The nanobody studied here covered a mostly helical surface on a phage tail assembly protein from Streptomyces. That surface mixed hydrophobic side chains with polar and acidic ones, and ran on into a loop near the end of the chain.

Target sequence: MTFSCADAMAEVENDYKSFELETRAGKSVKLKNLLLLPDAGLKSAMTILGSLDGAKGAGDVSELMPKLRDLLVLVADDTAALKREMADWPVGMAMTVVSAWQEATELGEAQPSEG

Starting nanobody: EVQLLESGGGLVQAGDSLRLSCAASGRTFGIIAMGWFRQAPGKEREFVAAIRWHSGSTYYADSVKGRFTISRDNAKNTVYLQMNSLKPEDTAIYYCAALGVGLRRNPLVQGHYNYWGQGTQVTVSS

This is the structural model for those sequences.
């Protein structure tokens, strides 16, 4: 039996859910699960996320928005469509999308309880 | 910054119900979960319940499953803890907490929460 990398990659992409974002222009952009990023992209994304912990950089809104944009570009499958969509976003919109992406792509850290 | 304000605590009898509220205000758009923790006299603070901000998925400590229900009012940025069949062992200060965007995102782990309320006392007498 030969281990197929193509088959295994397809299973990995299926197992690690990504977040679907529909732009106002009607385009679908996939924001990938962190576990689907190559090593350099993952390291960059983790660095940005670490800098966001605890609302760091208080009073530095000018630094927050570039970080959020860079993070979303790192994980997007269609960066051109995403950049066009983000062009007029306020920081609140960017943070809302990042928070929704993080929630949707969380892997096995906790199992929901049965009510 | 995010400010959390708990309310609804008080003195009740064993078997009674009580509903805690936690209103979030300020820069709430980065929240990914909200939770309740409690600290009884002489004990460490422990996890009680949490709810994910967007999906609404819920998490409960084993000691409260089936008795406590966490819920969220989307319009008011408020989470609730409905506590039924209260026991003297539930006596504690109950703290609301909010989990923000970042690397540490486990809603069961108190050290991952970025914002904390001041707490509300719940006392359950026999």
């Amino acid at each position: 039996m030969t281990f197929s990398c193509a088959d295994a990659m397809a299973e990995v992409e299926n197992d690690y859910k990504s977040f679907e974002l529909e732009t106002r222009a009607g385009k679908s952009v996939k924001l990938k699960n962190l576990l689907l990023l190559p090593d350099a992209g993952l390291k960059s994304a983790m660095t940005i996320l670490g800098s966001l912990d605890g609302a760091k950089g208080a009073g530095d809104v000018s630094e927050l928005m570039p970080k959020l944009r860079d993070l979303l570009v790192l994980v997007a499958d269609d960066t051109a469509a995403l950049k066009r969509e983000m062009a007029d976003w306020p920081v609140g919109m960017a943070m809302t999308v990042v928070s929704a992406w993080q929630e949707a792509t969380e892997l096995g850290e906790a199992q929901p309880s049965e009510g | 910054e995010v400010q959390l304000l708990e309310s609804g605590g008080g003195l009740v009898q064993a078997g009674d119900s009580l509903r805690l509220s936690c209103a979030a205000s300020g820069r709430t758009f980065g929240i990914i979960a909200m939770g309740w923790f409690r600290q009884a006299p002489g004990k460490e603070r422990e996890f009680v319940a949490a709810i994910r901000w967007h999906s609404g998925s819920t998490y409960y400590a084993d000691s409260v499953k089936g008795r406590f229900t966490i819920s969220r009012d989307n319009a008011k940025n408020t989470v609730y803890l409905q506590m039924n069949s209260l026991k003297p062992e539930d006596t504690a200060i109950y703290y609301c907490a909010a989990l923000g965007v970042g690397l540490r995102r486990n809603p069961l782990v108190q050290g991952h929460y970025n914002y904390w309320g001041q707490g509300t006392q719940v006392t359950v007498s026999s």

Structures and outcomes alike were computed, so each verdict came from a score for a predicted interface and none from an experiment. Residues are numbered sequentially along each chain, without an antibody numbering scheme, and all substitutions were in the binder.

At the start, the binder's CDR1 lay against target Met95 and Ser99, and CDR2 met target Glu103 and the loop beyond it. CDR3 reached from target Gln102 across to Met46, Leu49 and Gly50.

## Round 1: R52E and H54L

Together, R52E and H54L scored far below the starting design. Binder Arg52 had formed a salt bridge with target Glu106, while His54 had hydrogen-bonded to target Ser99 and rested against Ala100 and Glu103. The variant could not be placed reliably. Plausibly, glutamate was repelled by the acidic patch, or leucine's lack of a polar side chain hurt.

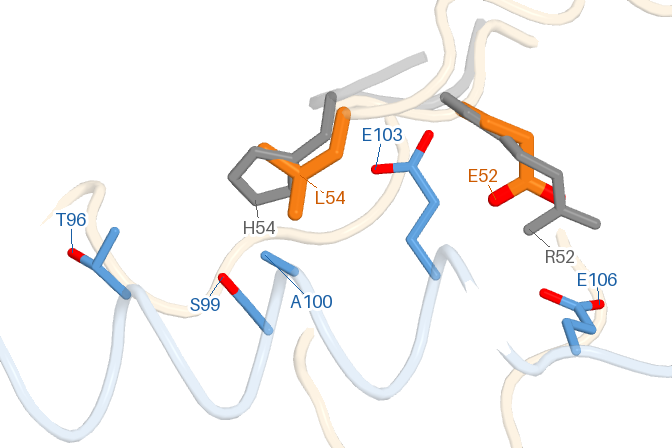
R52E and H54L are overlaid on the earlier pose near target Ser99, Glu103 and Glu106, with old side chains gray, new ones orange and target residues blue. Here and below, any dashes link polar atoms that lie close in one sampled model; the discussion ignores those that don't recur across predictions.

## Round 2: S55G and R105Y

S55G with R105Y left the score about level. Binder position 55 lost its hydrogen bonds to target Glu103. Tyr105 gave up arginine's hydrogen bond to the target Gln102 backbone but lay against Gln102 and Glu106. The binder also shifted, so gains and losses may have cancelled. The starting design was kept.

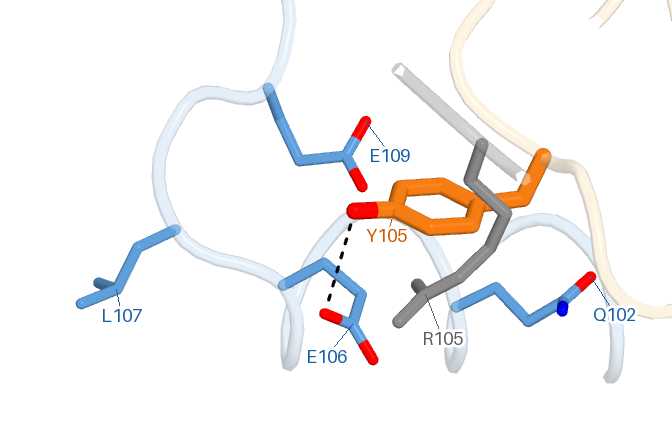
R105Y is shown beside target Gln102, Glu106, Leu107 and Glu109.

## Round 3: H54K and T58L

The pair H54K and T58L was predicted to destabilize the complex, and no dependable pose emerged. A flexible lysine may have fitted poorly where the binder's histidine ring had met target Ser99, Ala100 and Glu103. Binder Thr58 had bonded to target Ser113 only through backbone atoms, making His54 the likelier loss, though this was not isolated.

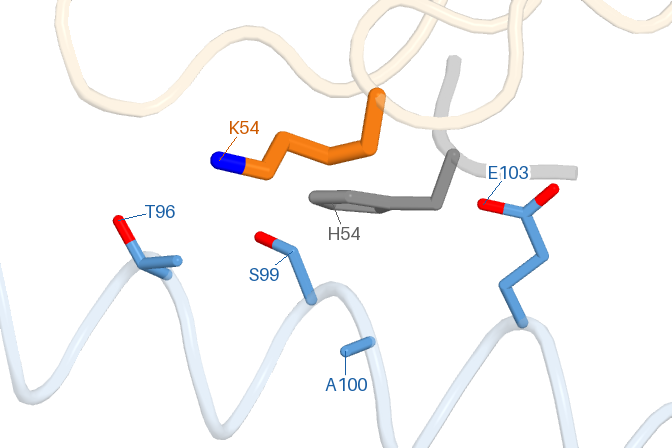
H54K is shown with target Thr96, Ser99, Ala100 and Glu103.

## Round 4: S57H

S57H made no appreciable difference to the score and was not kept. Binder Ser57 had touched target Pro112, whereas histidine found no consistent partner, and the neighbouring backbone bond from binder Thr58 to target Ser113 disappeared. These contacts with the target's tail apparently mattered little.

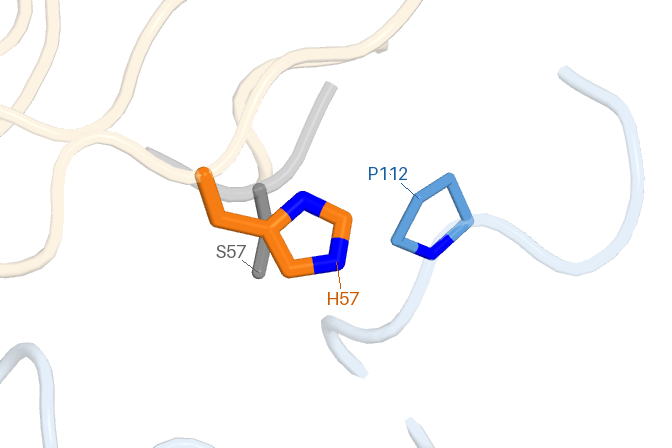
S57H is shown next to target Pro112.

## Round 5: R27S and F29Y

With R27S and F29Y, predicted binding was essentially unchanged, and the starting design stayed. Neither residue at binder position 27 engaged the target consistently. Tyr29, like phenylalanine, lay on target Gly92 and Met95 and kept a backbone hydrogen bond to Ser99. Its extra hydroxyl found no evident use.

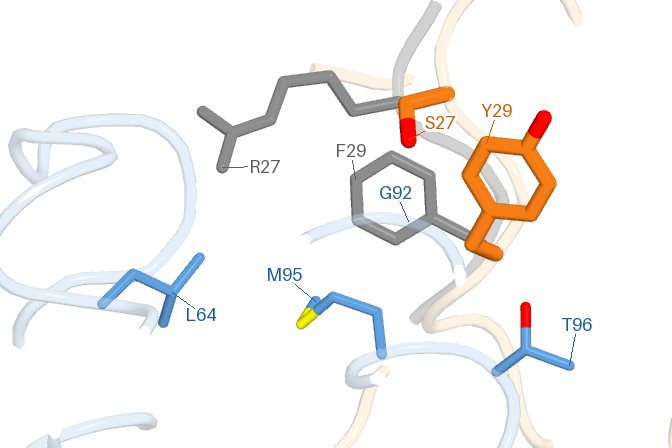
R27S and F29Y are shown near target Leu64, Gly92, Met95 and Thr96.

## Round 6: R105I

R105I was superior by the score and became the best design so far. Isoleucine lost arginine's hydrogen bond to the target Gln102 backbone but still nestled against that residue, which binder Ile32 now also reached. A compact hydrophobic side chain may have suited this spot because it could cover the carbon portion of glutamine without needing a polar partner.

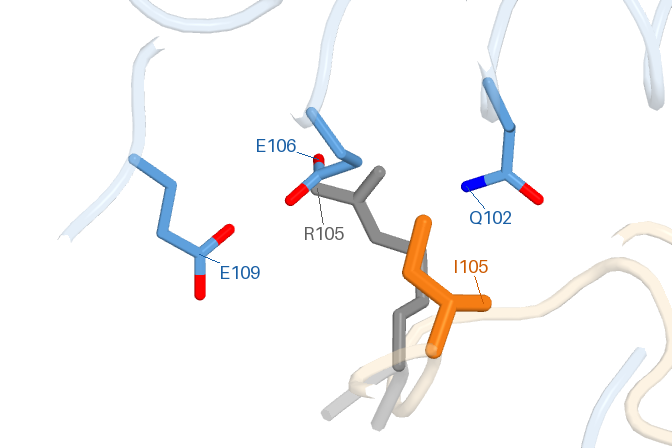
R105I is shown with target Gln102, Glu106 and Glu109.

## Round 7: F29G and G30L

F29G and G30L were together predicted to boost binding, and both were carried forward. The ring at binder position 29 had rested on target Gly92; glycine offered only a backbone hydrogen bond to Ser99. Leu30 settled onto target Met95, which Gly30 had merely grazed, and binder Ile32 and Arg52 gained contacts with target Leu107. Moving the hydrophobic bulk along by one residue may have seated CDR1 better.

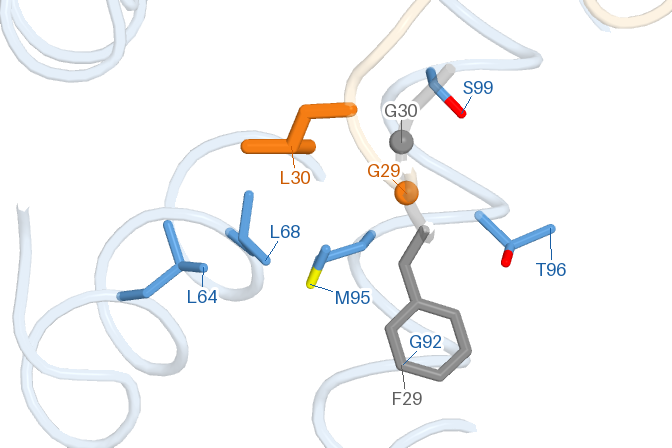
F29G and G30L are shown near target Leu64, Leu68, Gly92, Met95 and Ser99.

## Round 8: G29S and I105T

Combining G29S with I105T gave a design that scored below the best so far. Binder Ser29 kept the backbone bond to target Ser99 and added contact with Met95. Thr105, however, only brushed target Gln102, Glu106 and Leu107, against which isoleucine had fitted closely. Binder Ile32 and Arg52 also lost target Leu107. The smaller, more polar threonine was the likelier cause, though serine could have contributed.

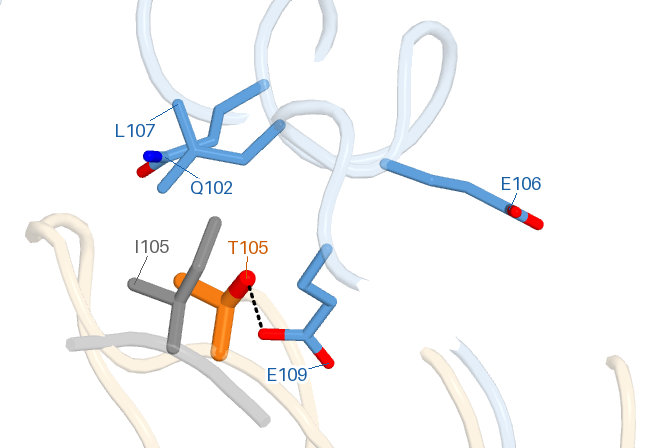
I105T is shown with target Gln102, Glu106, Leu107 and Glu109.

## Round 9: G102S

On its own, G102S was predicted to diminish binding. Binder Ser102 preserved glycine's backbone hydrogen bond to target Gln102 and added contact with Asp53, but binder contacts with target Leu107 and Ser113 were lost elsewhere. Even a small side chain here may have nudged the binder out of place.

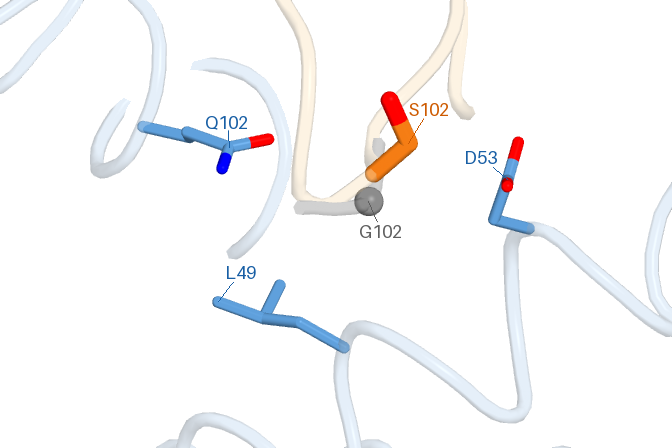
G102S is shown among target Leu49, Asp53 and Gln102.

## Round 10: G29F

Restoring phenylalanine with G29F proved far inferior by the score. The ring met target Val91, and glycine's backbone bond to Ser99 vanished. Despite some new contacts elsewhere, binder Leu30 lost target Met95, and Ile32 lost target Glu103 and Leu107. Aromatic residues had been tolerated beside Gly30, so the trouble was probably two bulky neighbours competing for space.

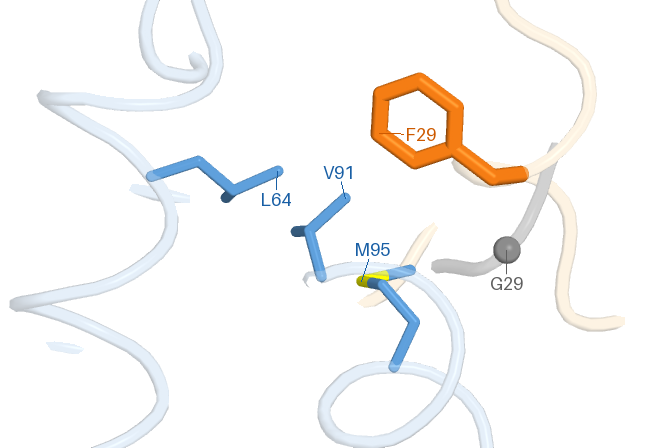
G29F is shown near target Leu64, Val91 and Met95.

## Round 11: V101G and Y115D

V101G with Y115D was predicted to destabilize the complex severely, leaving no trustworthy pose. Binder Val101 had covered target Val98 and Ser99, while Tyr115 had lain on target Gly54 and hydrogen-bonded to its backbone. Glycine removed a hydrophobic contact, and aspartate brought negative charge toward an acidic surface. Either could have caused the drop.

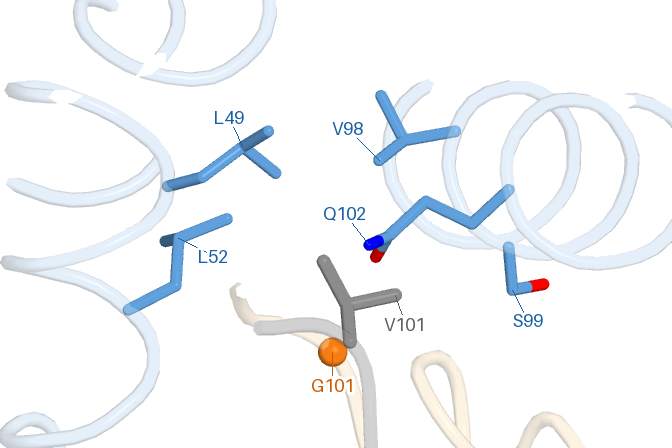
V101G is shown with target Leu49, Leu52, Val98, Ser99 and Gln102.

## Round 12: S57H and L103Q

S57H and L103Q together scored above the best design so far and were both adopted. Binder Gln103 retained leucine's contacts with target Met46, Leu49 and Gly50, added a hydrogen bond to the Met46 backbone, and bonded through its own backbone to Asp53. Binder Arg52 gained a salt bridge with target Glu103.

Binder His57 only skimmed target Gln111, where serine had lacked a steady partner. Since S57H had been neutral in an earlier background, glutamine's combination of packing and a polar tip was the more probable source of the gain.

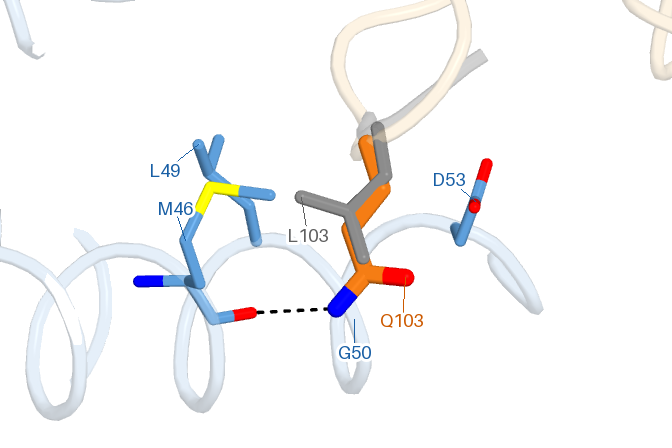
L103Q is shown against target Met46, Leu49, Gly50 and Asp53.

## Round 13: I31V and I32H

A large fall in predicted binding followed I31V and I32H. Binder position 31 stayed at the fringe of target Ser99. His32 touched target Ser99, Gln102 and Glu103, as isoleucine had, and added a hydrogen bond to Ser99. Yet the pose moved, costing binder Gly29 its bond to target Ser99 and Arg52 its salt bridge. The flat, polar ring may have fitted poorly in isoleucine's place.

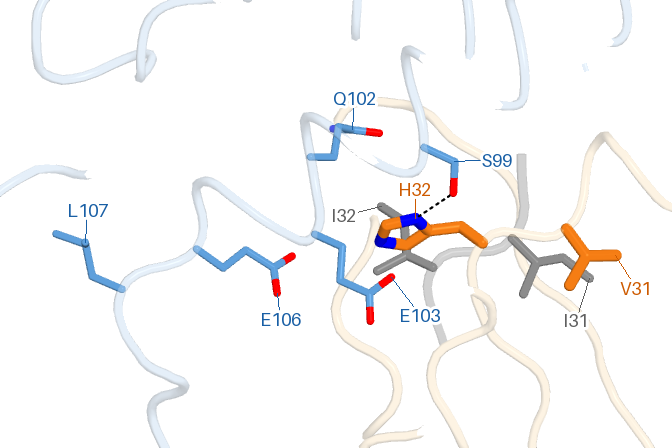
I31V and I32H are shown near target Ser99, Gln102, Glu103 and Leu107.

## Round 14: R52L and H112N

The score held roughly steady with R52L and H112N, which were not kept. Binder Leu52 still lay against target Glu103 and Leu107, but lacked arginine's salt bridge and its hydrogen bonds to the target's backbone at Leu107 and Gly108. Binder position 112 had no lasting contact either way. Packing at position 52 thus seemed sufficient without a positive charge.

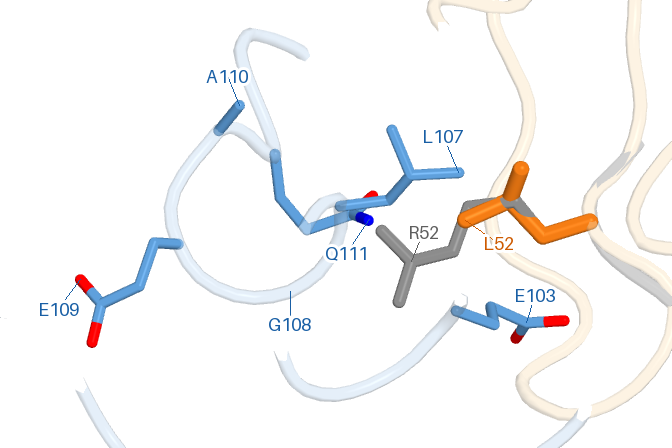
R52L is shown beside target Glu103, Leu107, Gly108 and Glu109.

## Round 15: I31L and G111S

I31L with G111S scored on a par with the best design so far, which was retained. Binder Leu31, like isoleucine, scarcely reached target Ser99, and neither residue at binder position 111 made a regular contact. Both sites appeared peripheral.

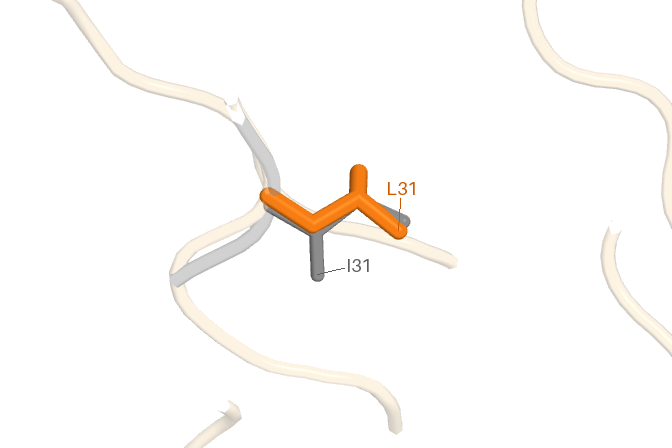
I31L is shown with no target residue close enough to be drawn.

## Round 16: R27N and L30V

By the score, R27N with L30V was inferior. Binder Arg27 had hydrogen-bonded to the backbone of target Gly59, whereas the shorter asparagine lay against Met95. Val30 still touched target Met95, though perhaps less fully than leucine. Reduced reach at either position could explain the decline.

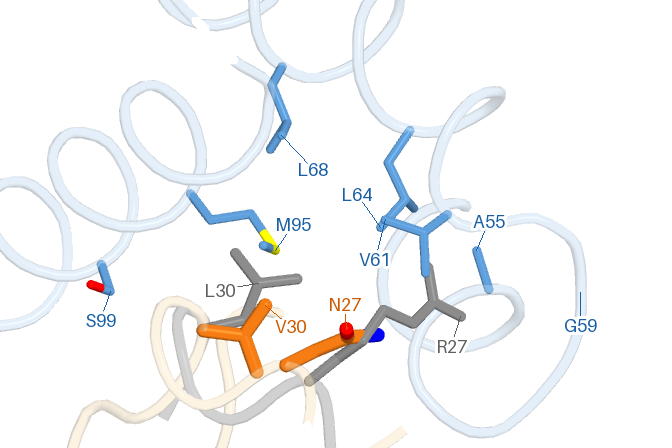
R27N and L30V are shown near target Gly59, Val61, Leu64 and Met95.

## Round 17: I32H and H54N

I32H paired with H54N fell far below the best design so far, and its position on the target was uncertain. Binder Ile32 had covered target Ser99, Gln102 and Glu103, while His54 had hydrogen-bonded to target Ser99, Ala100 and Glu103. Asparagine could offer hydrogen bonds but less surface than a ring. Both positions had featured in earlier losses, so the blame could not be divided.

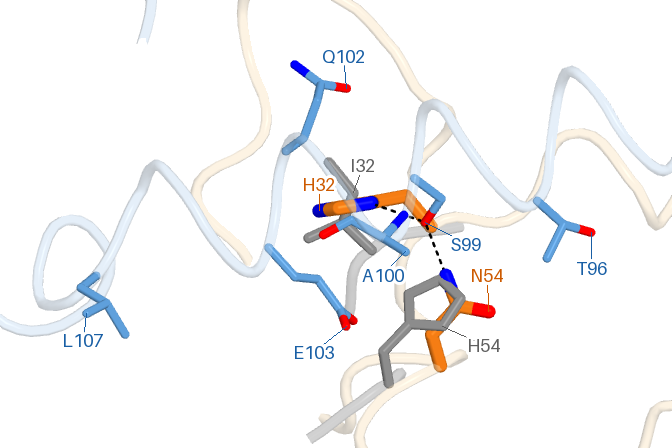
I32H and H54N are shown with target Ser99, Ala100, Gln102 and Glu103.

## What the target wants

The best design overall came from round 12 and carried F29G, G30L, S57H, L103Q and R105I. It scored far above the start, with a confidently predicted interface.

Final nanobody: EVQLLESGGGLVQAGDSLRLSCAASGRTGLIIAMGWFRQAPGKEREFVAAIRWHSGHTYYADSVKGRFTISRDNAKNTVYLQMNSLKPEDTAIYYCAALGVGQRINPLVQGHYNYWGQGTQVTVSS

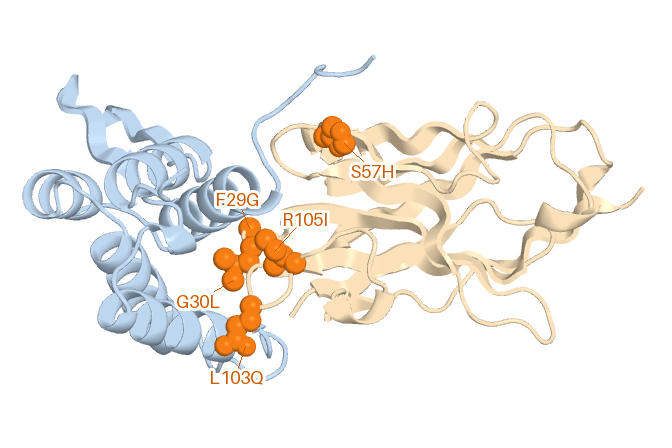
The whole final complex is shown with the target pale blue, the binder pale orange and side chains that differ from the start as orange spheres.

The predictions favored hydrophobic cover along the target helix running through Met95 to Leu107. Binder Leu30 sat on target Met95, Ile32 on Ser99, Gln102 and Glu103, Val101 on Leu52, Val98 and Ser99, and Ile105 on Gln102, Glu106 and Leu107. Glycine was preferred at binder position 102, and at 29 once Leu30 was present.

Polar side chains were favored where they both packed and hydrogen-bonded, as binder His54 did near target Ser99 and Gln103 did at target Met46. Binder position 52 accepted arginine or leucine, while 31, 57, 111 and 112 seemed tolerant of the changes tried.

The predictions argued against adjacent bulky residues at binder positions 29 and 30, and against serine at 102. More tentatively, because these changes came in pairs, they disfavored replacing His54, putting histidine at 32, shrinking the hydrophobic residues at 30, 101 or 105, and bringing acidic side chains toward this acidic surface.